Interviewer: The target is Mu-like prophage FluMu N-terminal domain-containing protein from Deinococcus, possibly a single domain of it: MSDVKFIRAGRFVSPTGEDLGPATAKAEASAQEDAPTLRTGDLPGNFVGIAKLREGDVTTYEALRAKDKAALVDLGLTAEQADSALAKANDPVN

The starting antibody Fv, numbered sequentially along each chain, is: VH: EVQLVESGGGLIQPGGSLRLSCAASGLTISDYRMHWVRQAPGKGLEWVSVLGSSDSANYADSVKGRFTISRNNSKNTLYLQMNSLRAEDTAIYYCARSTKRKFDSWGQGTLVTVSS VL: DIQMTQSPSSVSASVGDRVTITCRASQGIGKYLAWYQQKPGKAPQLLIYAADNLESGVPPRFSGSGSGTDFTLTITSLQPEDFASYYCQQGDSGGLATFGGGTKVEIK

This is the structural model for those sequences.
């Protein structure tokens, strides 16, 4: 975990912010290709907290992923429901 | 069991800076929207700022660019950094938690007086 | 920005009177309206949330009503301990909030 490279401003950066050199286009593309494939479209009717999510106009997986935990709790989900909803929204489809 | 305790208020001259703290117990502040709300002497309540779980922040127009909300999760403490203070910033500052779009927990407040 | 217009700004009333306080939103806010009581020298305390739900421990003489833009707080039999200032508050989905200007209830 602490050895993971990040890409910022076209450069690899350590978790502590040390400059590790330029990120090439191939390395950036490879990092992007490793991103998980996520669900899109309407949330199913049995989704956790669906009534409160719909009240707040959170009706799709994309809209749900745009919210943080505190926002979901403020819509009326419990902290546990918010964790579950975000975990499901970020669960890869593979 | 939820307790919010503000500190760091005091007397400061215009143009000065103060940092307010809100120590929380009985809740994990990173799970909730945490707010600062102020009240000038003899006046009503004025919302100041909110911080969400993802460190997303919003501010009232009257304080944008001068105030910064933040937190330290390991200390379970919310902060308000106030720079370029003006006389109109004189108020009691409350820390509050929101759930279901209401403020269900409040601290006792800390007084900030900006006067020459 | 949503503006909350609260009226009256103050009211003088006797013990046992019915007191009505109104709050109007500049645009529809559904039922996302809360009422607070604040006694001198104290932090505000939540009375009512979602327009008409009493917070635990709030006496039943307090009631709230309304939806959309027009909201009302009613105290049906004013008691000496109800001397306080009252505020309405809306909260939006983005975490922003707006308070009404407040109503000071004075008991004579």
């Amino acid at each position: 975990m602490s050895d993971v490279k990040f890409i910022r401003a076209g450069r690899f950066v350590s978790p502590t912010g040390e400059d590790l050199g330029p990120a090439t286009a191939k390395a950036e593309a490879s990092a992007q290709e490793d991103a998980p494939t996520l669900r899109t479209g309407d949330l199913p009717g049995n989704f956790v907290g669906i009534a409160k999510l719909r009240e707040g106009d959170v009706t799709t997986y994309e809209a749900l992923r745009a919210k943080d935990k505190a926002a979901l709790v403020d819509l009326g989900l419990t902290a546990e429901q918010a964790d579950s909803a975000l975990a499901k929204a970020n669960d890869p489809v593979n | 069991e939820v307790q919010l305790v503000e500190s760091g208020g005091g007397l400061i001259q215009p143009g000065g800076s103060l940092r307010l703290s809100c120590a929380a117990s009985g809740l994990t502040i990173s799970d909730y929207r945490m707010h600062w709300v102020r009240q000038a002497p003899g006046k009503g309540l004025e919302w100041v700022s909110v911080l969400g779980s993802s460190d997303s922040a919003n501010y009232a127009d009257s304080v944008k660019g001068r105030f910064t909300i933040s937190r330290n999760n390991s200390k379970n403490t919310l902060y308000l950094q106030m720079n370029s203070l003006r006389a109109e910033d004189t108020a009691i500052y409350y820390c509050a938690r929101s759930t279901k779009r209401k403020f269900d927990s409040w601290g006792q407040g800390t007084l900030v007086t900006v006067s020459s | 920005d949503i503006q909350m217009t609260q009226s009256p700004s103050s009211v003088s009333a006797s013990v046992g009177d019915r007191v009505t306080i109104t709050c109007r939103a500049s645009q529809g806010i559904g039922k996302y309206l809360a009422w607070y009581q604040q006694k001198p020298g104290k932090a505000p305390q939540l009375l009512i949330y979602a327009a008409d739900n009493l917070e635990s421990g709030v006496p039943p003489r307090f009631s709230g009503s309304g939806s959309g833009t027009d909201f009302t707080l009613t105290i049906t039999s004013l008691q000496p301990e109800d001397f306080a200032s009252y505020y309405c508050q809306q909260g939006d989905s983005g975490g922003l909030a707006t308070f009404g200007g407040g109503t000071k209830v004075e008991i004579k």

Designer: All structures and binding effects here are computed predictions, not measurements.

Interviewer: The first step is heavy Y32F/S54R with light Y32D. Would you keep it or drop it?

Designer: Drop it; predicted binding suffers. CDR-H1 loses a hydroxyl, CDR-H2 gains a positive charge and CDR-L1 a negative one. Neither the variant nor the parent sequence docks convincingly, so contacts cannot explain the loss.

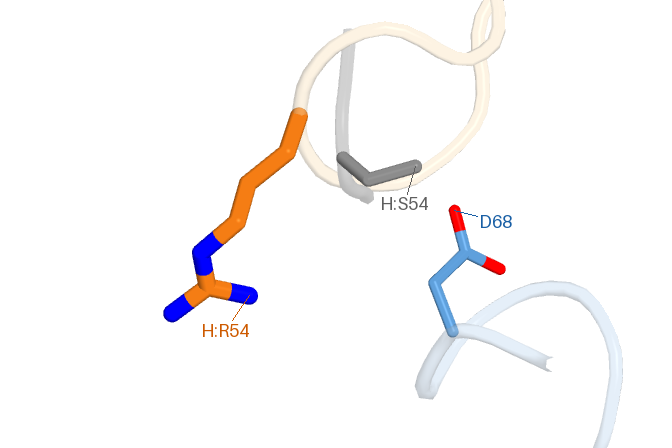
Heavy S54R with target Asp68, showing the old side chain in gray, the new in orange and the target in blue. Here and below, any dashes link polar atoms that lie close in one sampled model; the text counts only contacts that most of the models share.

Interviewer: What happens to binding with heavy S53T/S54G and light S93A?

Designer: It probably deteriorates. CDR-H2 gains a branched side chain and a flexible glycine, while CDR-L3 loses a hydroxyl. The placement on the target stays uncertain.

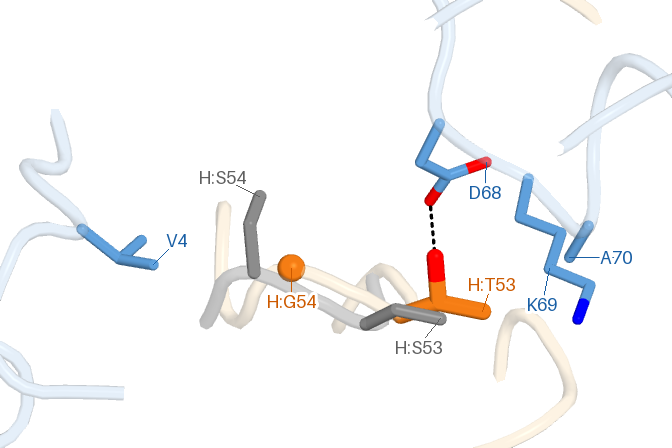
Heavy S53T/S54G, overlaid with target Asp68, Lys69 and Ala70.

Interviewer: Does heavy Y32V/S98G with light G95A make a weaker binder?

Designer: Yes, weaker in the prediction. The edits remove an aromatic ring from CDR-H1 and a hydroxyl from CDR-H3, and add a methyl to CDR-L3. There are no reliable contacts to compare.

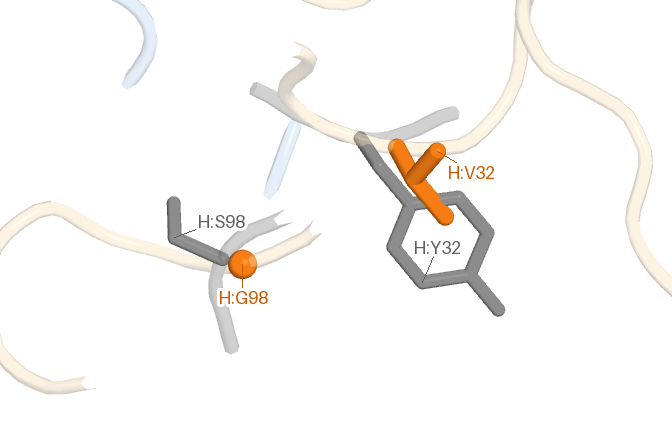
Heavy Y32V/S98G overlaid, with no target residue near enough to draw.

Interviewer: Should I prioritize heavy D31M with light Y32M/G95A?

Designer: No, computed binding falls. Flexible methionines replace an acid and an aromatic in the two CDR1 loops, and CDR-L3 again takes alanine, without producing a credible complex.

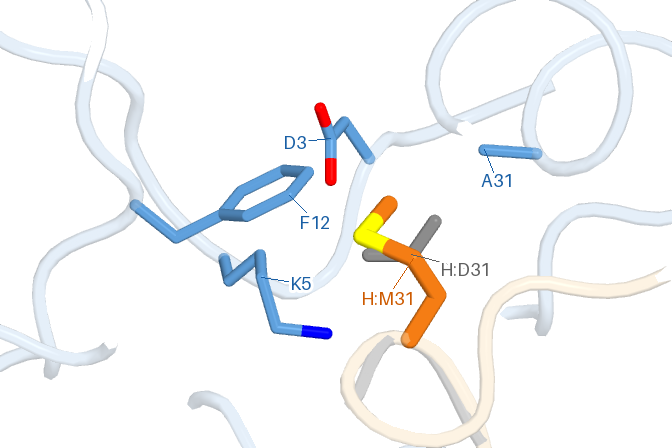
Heavy D31M, overlaid with target Asp3, Lys5, Phe12 and Ala31.

Interviewer: Keep or drop heavy D31V/G52W/T99Y?

Designer: Drop it; modelled binding suffers. All three heavy loops become more hydrophobic, but the model finds no definite place for the added bulk.

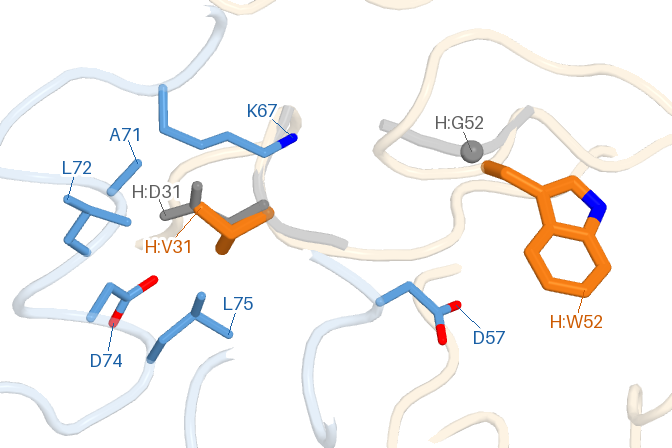
Heavy D31V/G52W, overlaid with target Lys67, Ala71, Asp74 and Leu75.

Interviewer: How does binding respond to heavy R33I/G52S with light G94S?

Designer: It probably worsens. CDR-H1 loses a positive charge, and glycines in CDR-H2 and CDR-L3 become serines. With the docking unresolved, I cannot separate their effects.

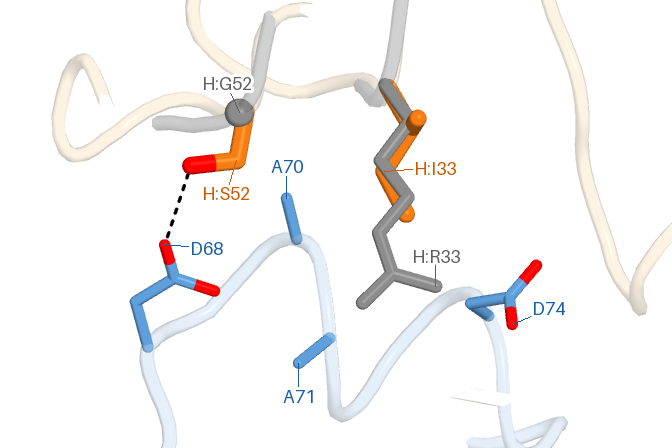
Heavy R33I/G52S, overlaid with target Asp68, Ala70, Ala71 and Asp74.

Interviewer: Is the binder weaker with heavy S53D/S98N/F103L?

Designer: Yes, it is predicted to be. CDR-H2 gains an acid, while CDR-H3 gains an amide and loses a ring. Again, no dependable interface explains why.

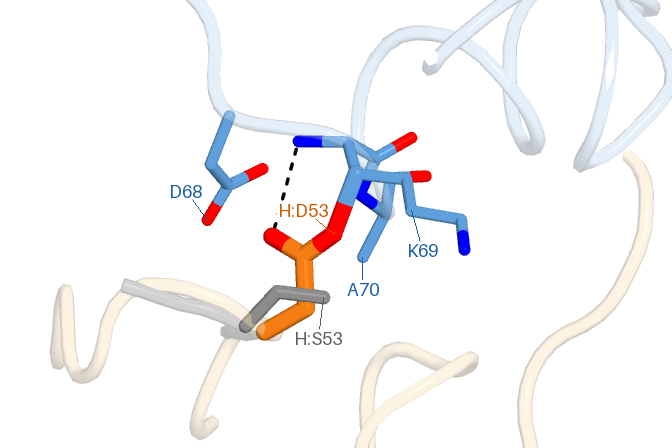
Heavy S53D, overlaid with target Asp68, Lys69 and Ala70.

Interviewer: Is heavy D31T/K100D with light Y32Q worth prioritizing?

Designer: No, expected binding falls. A charge reverses in CDR-H3, and both CDR1 loops receive neutral polar residues. Their partners on the target remain unknown.

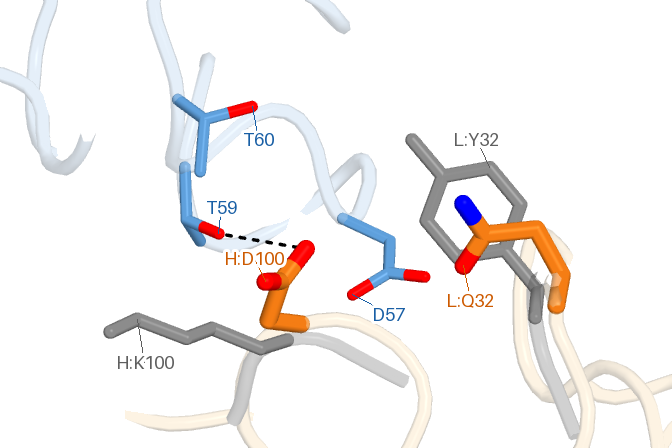
Heavy K100D and light Y32Q, overlaid with target Asp57, Thr59 and Thr60.

Interviewer: Would you keep heavy R33K/S53G/K100P?

Designer: I would drop it; predicted binding suffers. Lysine preserves the CDR-H1 charge, glycine loosens CDR-H2 and proline constrains CDR-H3, but the complex is too uncertain to assign a cause.

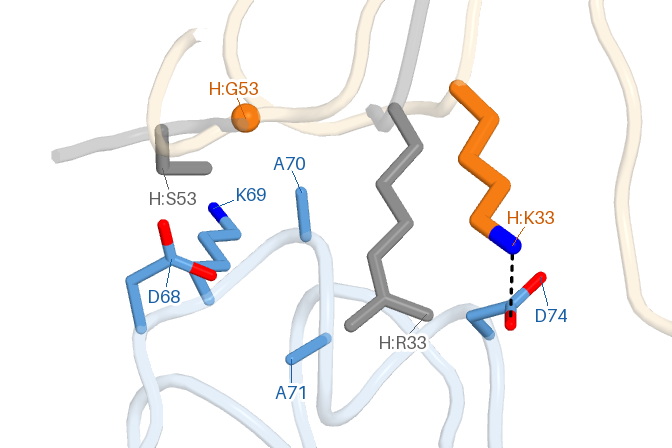
Heavy R33K/S53G with target Asp68, Ala70 and Asp74.

Interviewer: What does heavy Y32R/R33S/R101Y do to binding?

Designer: It probably weakens it. The arginine in CDR-H1 effectively shifts by one position, and one in CDR-H3 becomes aromatic. No trustworthy contacts emerge.

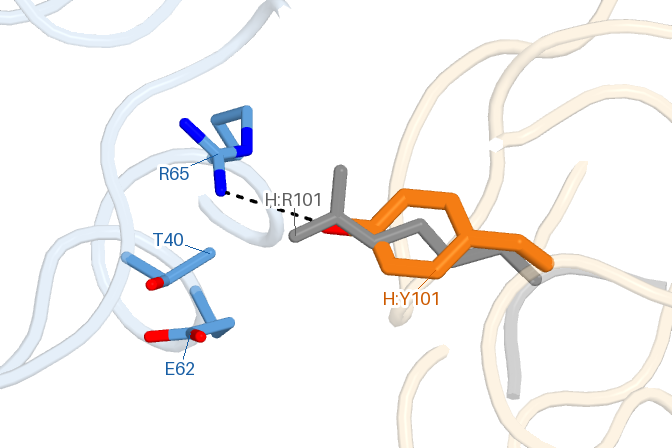
Heavy R101Y, overlaid with target Thr40, Glu62 and Arg65.

Interviewer: Does heavy D55G/K100Q with light K31N weaken the binder?

Designer: Yes, according to the model. CDR-H2, CDR-H3 and CDR-L1 each lose a charge, and the docking remains ambiguous. The starting design is still the parent sequence.

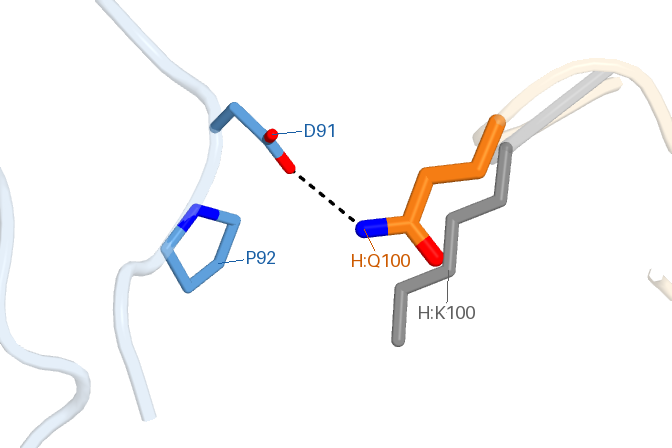
Heavy K100Q, overlaid with target Asp91 and Pro92.

Interviewer: Should I prioritize heavy I29L/T99I/F103L?

Designer: Yes, predicted binding rises, and this becomes the parent sequence. A defined complex now appears, with heavy Ile99 in CDR-H3 just grazing target Val73 and Asp74. Neither heavy Leu29 nor Leu103 makes a consistent target contact, so direct contacts explain little. The edits may help by shaping the loops, though none is tested alone.

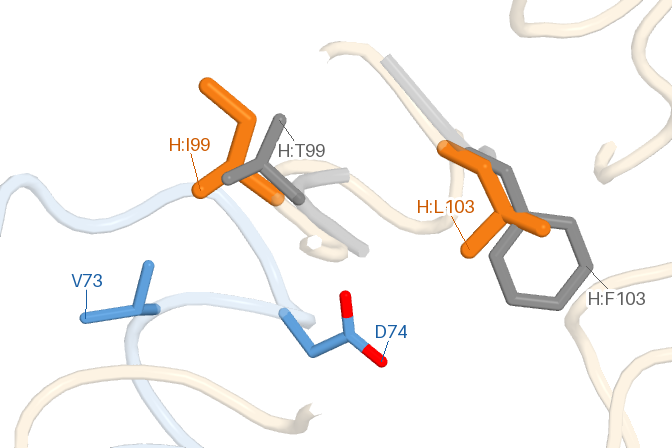
Heavy T99I/F103L with target Val73 and Asp74.

Interviewer: Keep or drop heavy D31W/R33F/S53R?

Designer: Drop it; predicted binding suffers badly. In the parent sequence, heavy Asp31 forms a salt bridge with target Lys69. Heavy Arg33 forms another with target Asp74 while lying against Ala70 and Ala71. Heavy Ser53 hydrogen-bonds to target Asp68 through its own backbone, and also to the backbone of Ala70.

The variant no longer docks convincingly. Aromatics cannot replace those salt bridges, and arginine may crowd the serine's position, but the three effects are not separable.

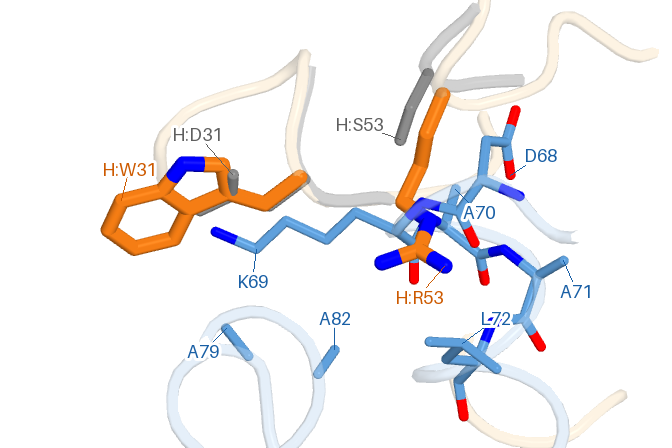
Heavy D31W/S53R laid onto the parent sequence's pose, with target Asp68, Lys69 and Ala70.

Interviewer: What happens with heavy G52K/S98G?

Designer: Predicted binding deteriorates sharply, and the defined complex is lost. Heavy Gly52 sits at the edge of contact with target Asp68 and Ala70, and heavy Ser98 hydrogen-bonds to target Asp74. Lysine might seem a good partner for Asp68, but there may be no room for it. Glycine at heavy 98 also removes the serine's hydroxyl. Either edit could be responsible.

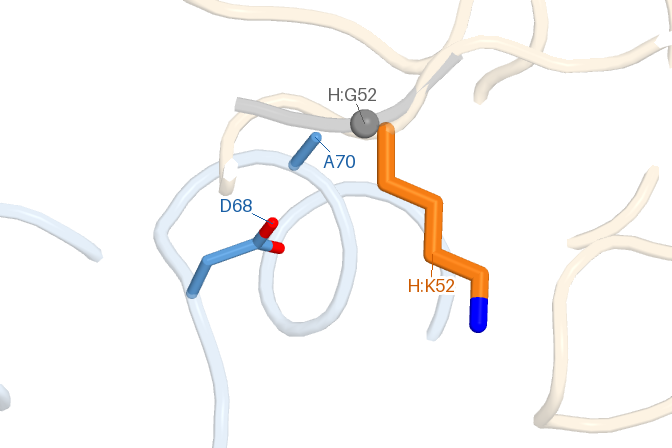
Heavy G52K laid onto the parent sequence's pose, with target Asp68 and Ala70.

Interviewer: Does heavy S54N/K100Y make a weaker binder?

Designer: No, a much stronger one in the prediction, and it becomes the parent sequence. Heavy Lys100 offers only a backbone-to-backbone hydrogen bond with target Val73. Tyrosine keeps that, hydrogen-bonds to target Lys52 and Glu55, and rests against both of them as well as Leu75 and Gly76. A ring tipped with a hydroxyl suits such a partly nonpolar, partly charged patch.

Heavy Asn54 keeps the backbone hydrogen bond and close contact with target Asp68, but loses the serine's side-chain bond. Elsewhere, heavy Asp31 reaches target Ala79, light Lys31 forms a salt bridge with target Glu55, and light Tyr32 settles against that same glutamate. The contacts suggest the new tyrosine drives the gain, although no variant isolates it.

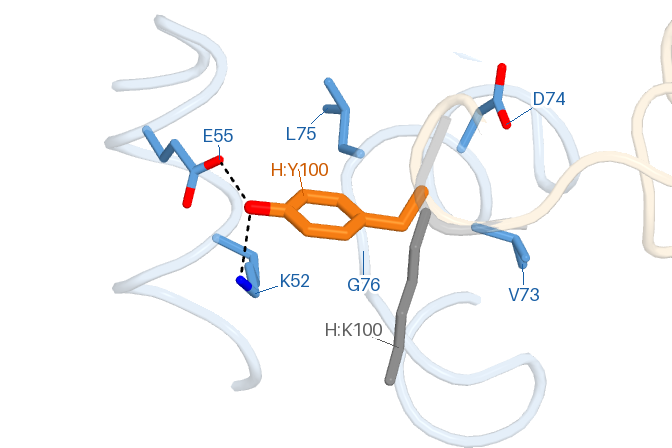
Heavy K100Y with target Lys52, Glu55, Val73, Leu75 and Gly76.

Interviewer: Should I prioritize heavy L29I/G52S/I99T?

Designer: Yes, computed binding rises, and these edits carry forward. Heavy Ser52 hydrogen-bonds to target Asp68, which glycine only brushes. Heavy Thr99 leans on target Val73 as isoleucine does, and heavy 29 has no consistent contact either way. Heavy Arg101 loses its packing against target Asp74.

The new hydrogen bond is a plausible reason for the gain, but three edits arrive together. G52S also appears in an earlier losing combination, so its value may depend on the surrounding sequence.

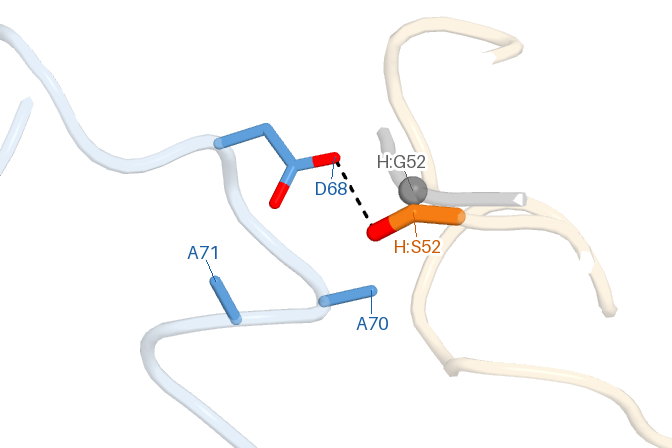
Heavy G52S with target Asp68, Ala70 and Ala71.

Interviewer: Which design is best overall?

Designer: That last variant, with a confidently modelled interface and far better predicted binding than the start: VH: EVQLVESGGGLIQPGGSLRLSCAASGLTISDYRMHWVRQAPGKGLEWVSVLSSNDSANYADSVKGRFTISRNNSKNTLYLQMNSLRAEDTAIYYCARSTYRKLDSWGQGTLVTVSS VL: DIQMTQSPSSVSASVGDRVTITCRASQGIGKYLAWYQQKPGKAPQLLIYAADNLESGVPPRFSGSGSGTDFTLTITSLQPEDFASYYCQQGDSGGLATFGGGTKVEIK

Heavy 29 and 99 are back to their original residues, leaving heavy G52S/S54N/K100Y/F103L.

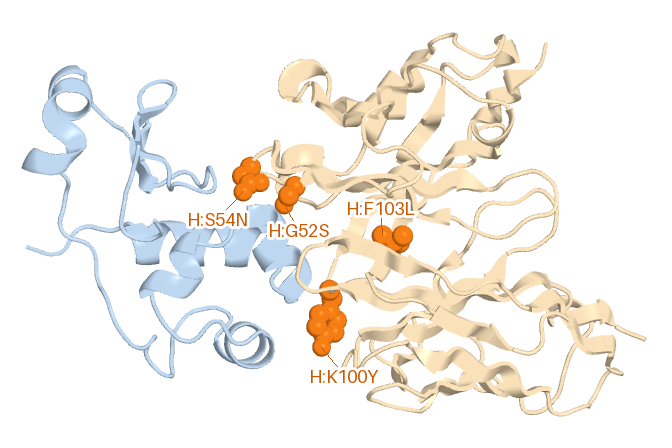
The final complex, with the target pale blue, the binder pale orange and side chains that differ from the start as orange spheres.

Interviewer: So what does this target want from a binder?

Designer: The predictions favor matching the charges on a mostly helical surface. Target Lys69 pairs with an acid at heavy 31. Target Asp74 takes arginine at heavy 33, a serine hydroxyl at heavy 98 and backbone bonds from heavy Arg101. Target Asp68, in a loop, suits the small polar run of heavy Ser52, Ser53 and Asn54, while target Val73 is covered by heavy Tyr32 and Thr99.

They also favor tyrosine at heavy 100, spanning target Lys52, Glu55, Leu75 and Gly76, with light Lys31 and Tyr32 supporting it at Glu55. Heavy Leu103 stays, though its own contribution is unresolved.

They disfavor combinations that replace the charges at heavy 31 and 33 with hydrophobic residues, put bulky side chains at heavy 52 or 53, or strip the hydroxyl from heavy 98. Those warnings all come from grouped edits, so each is an inference.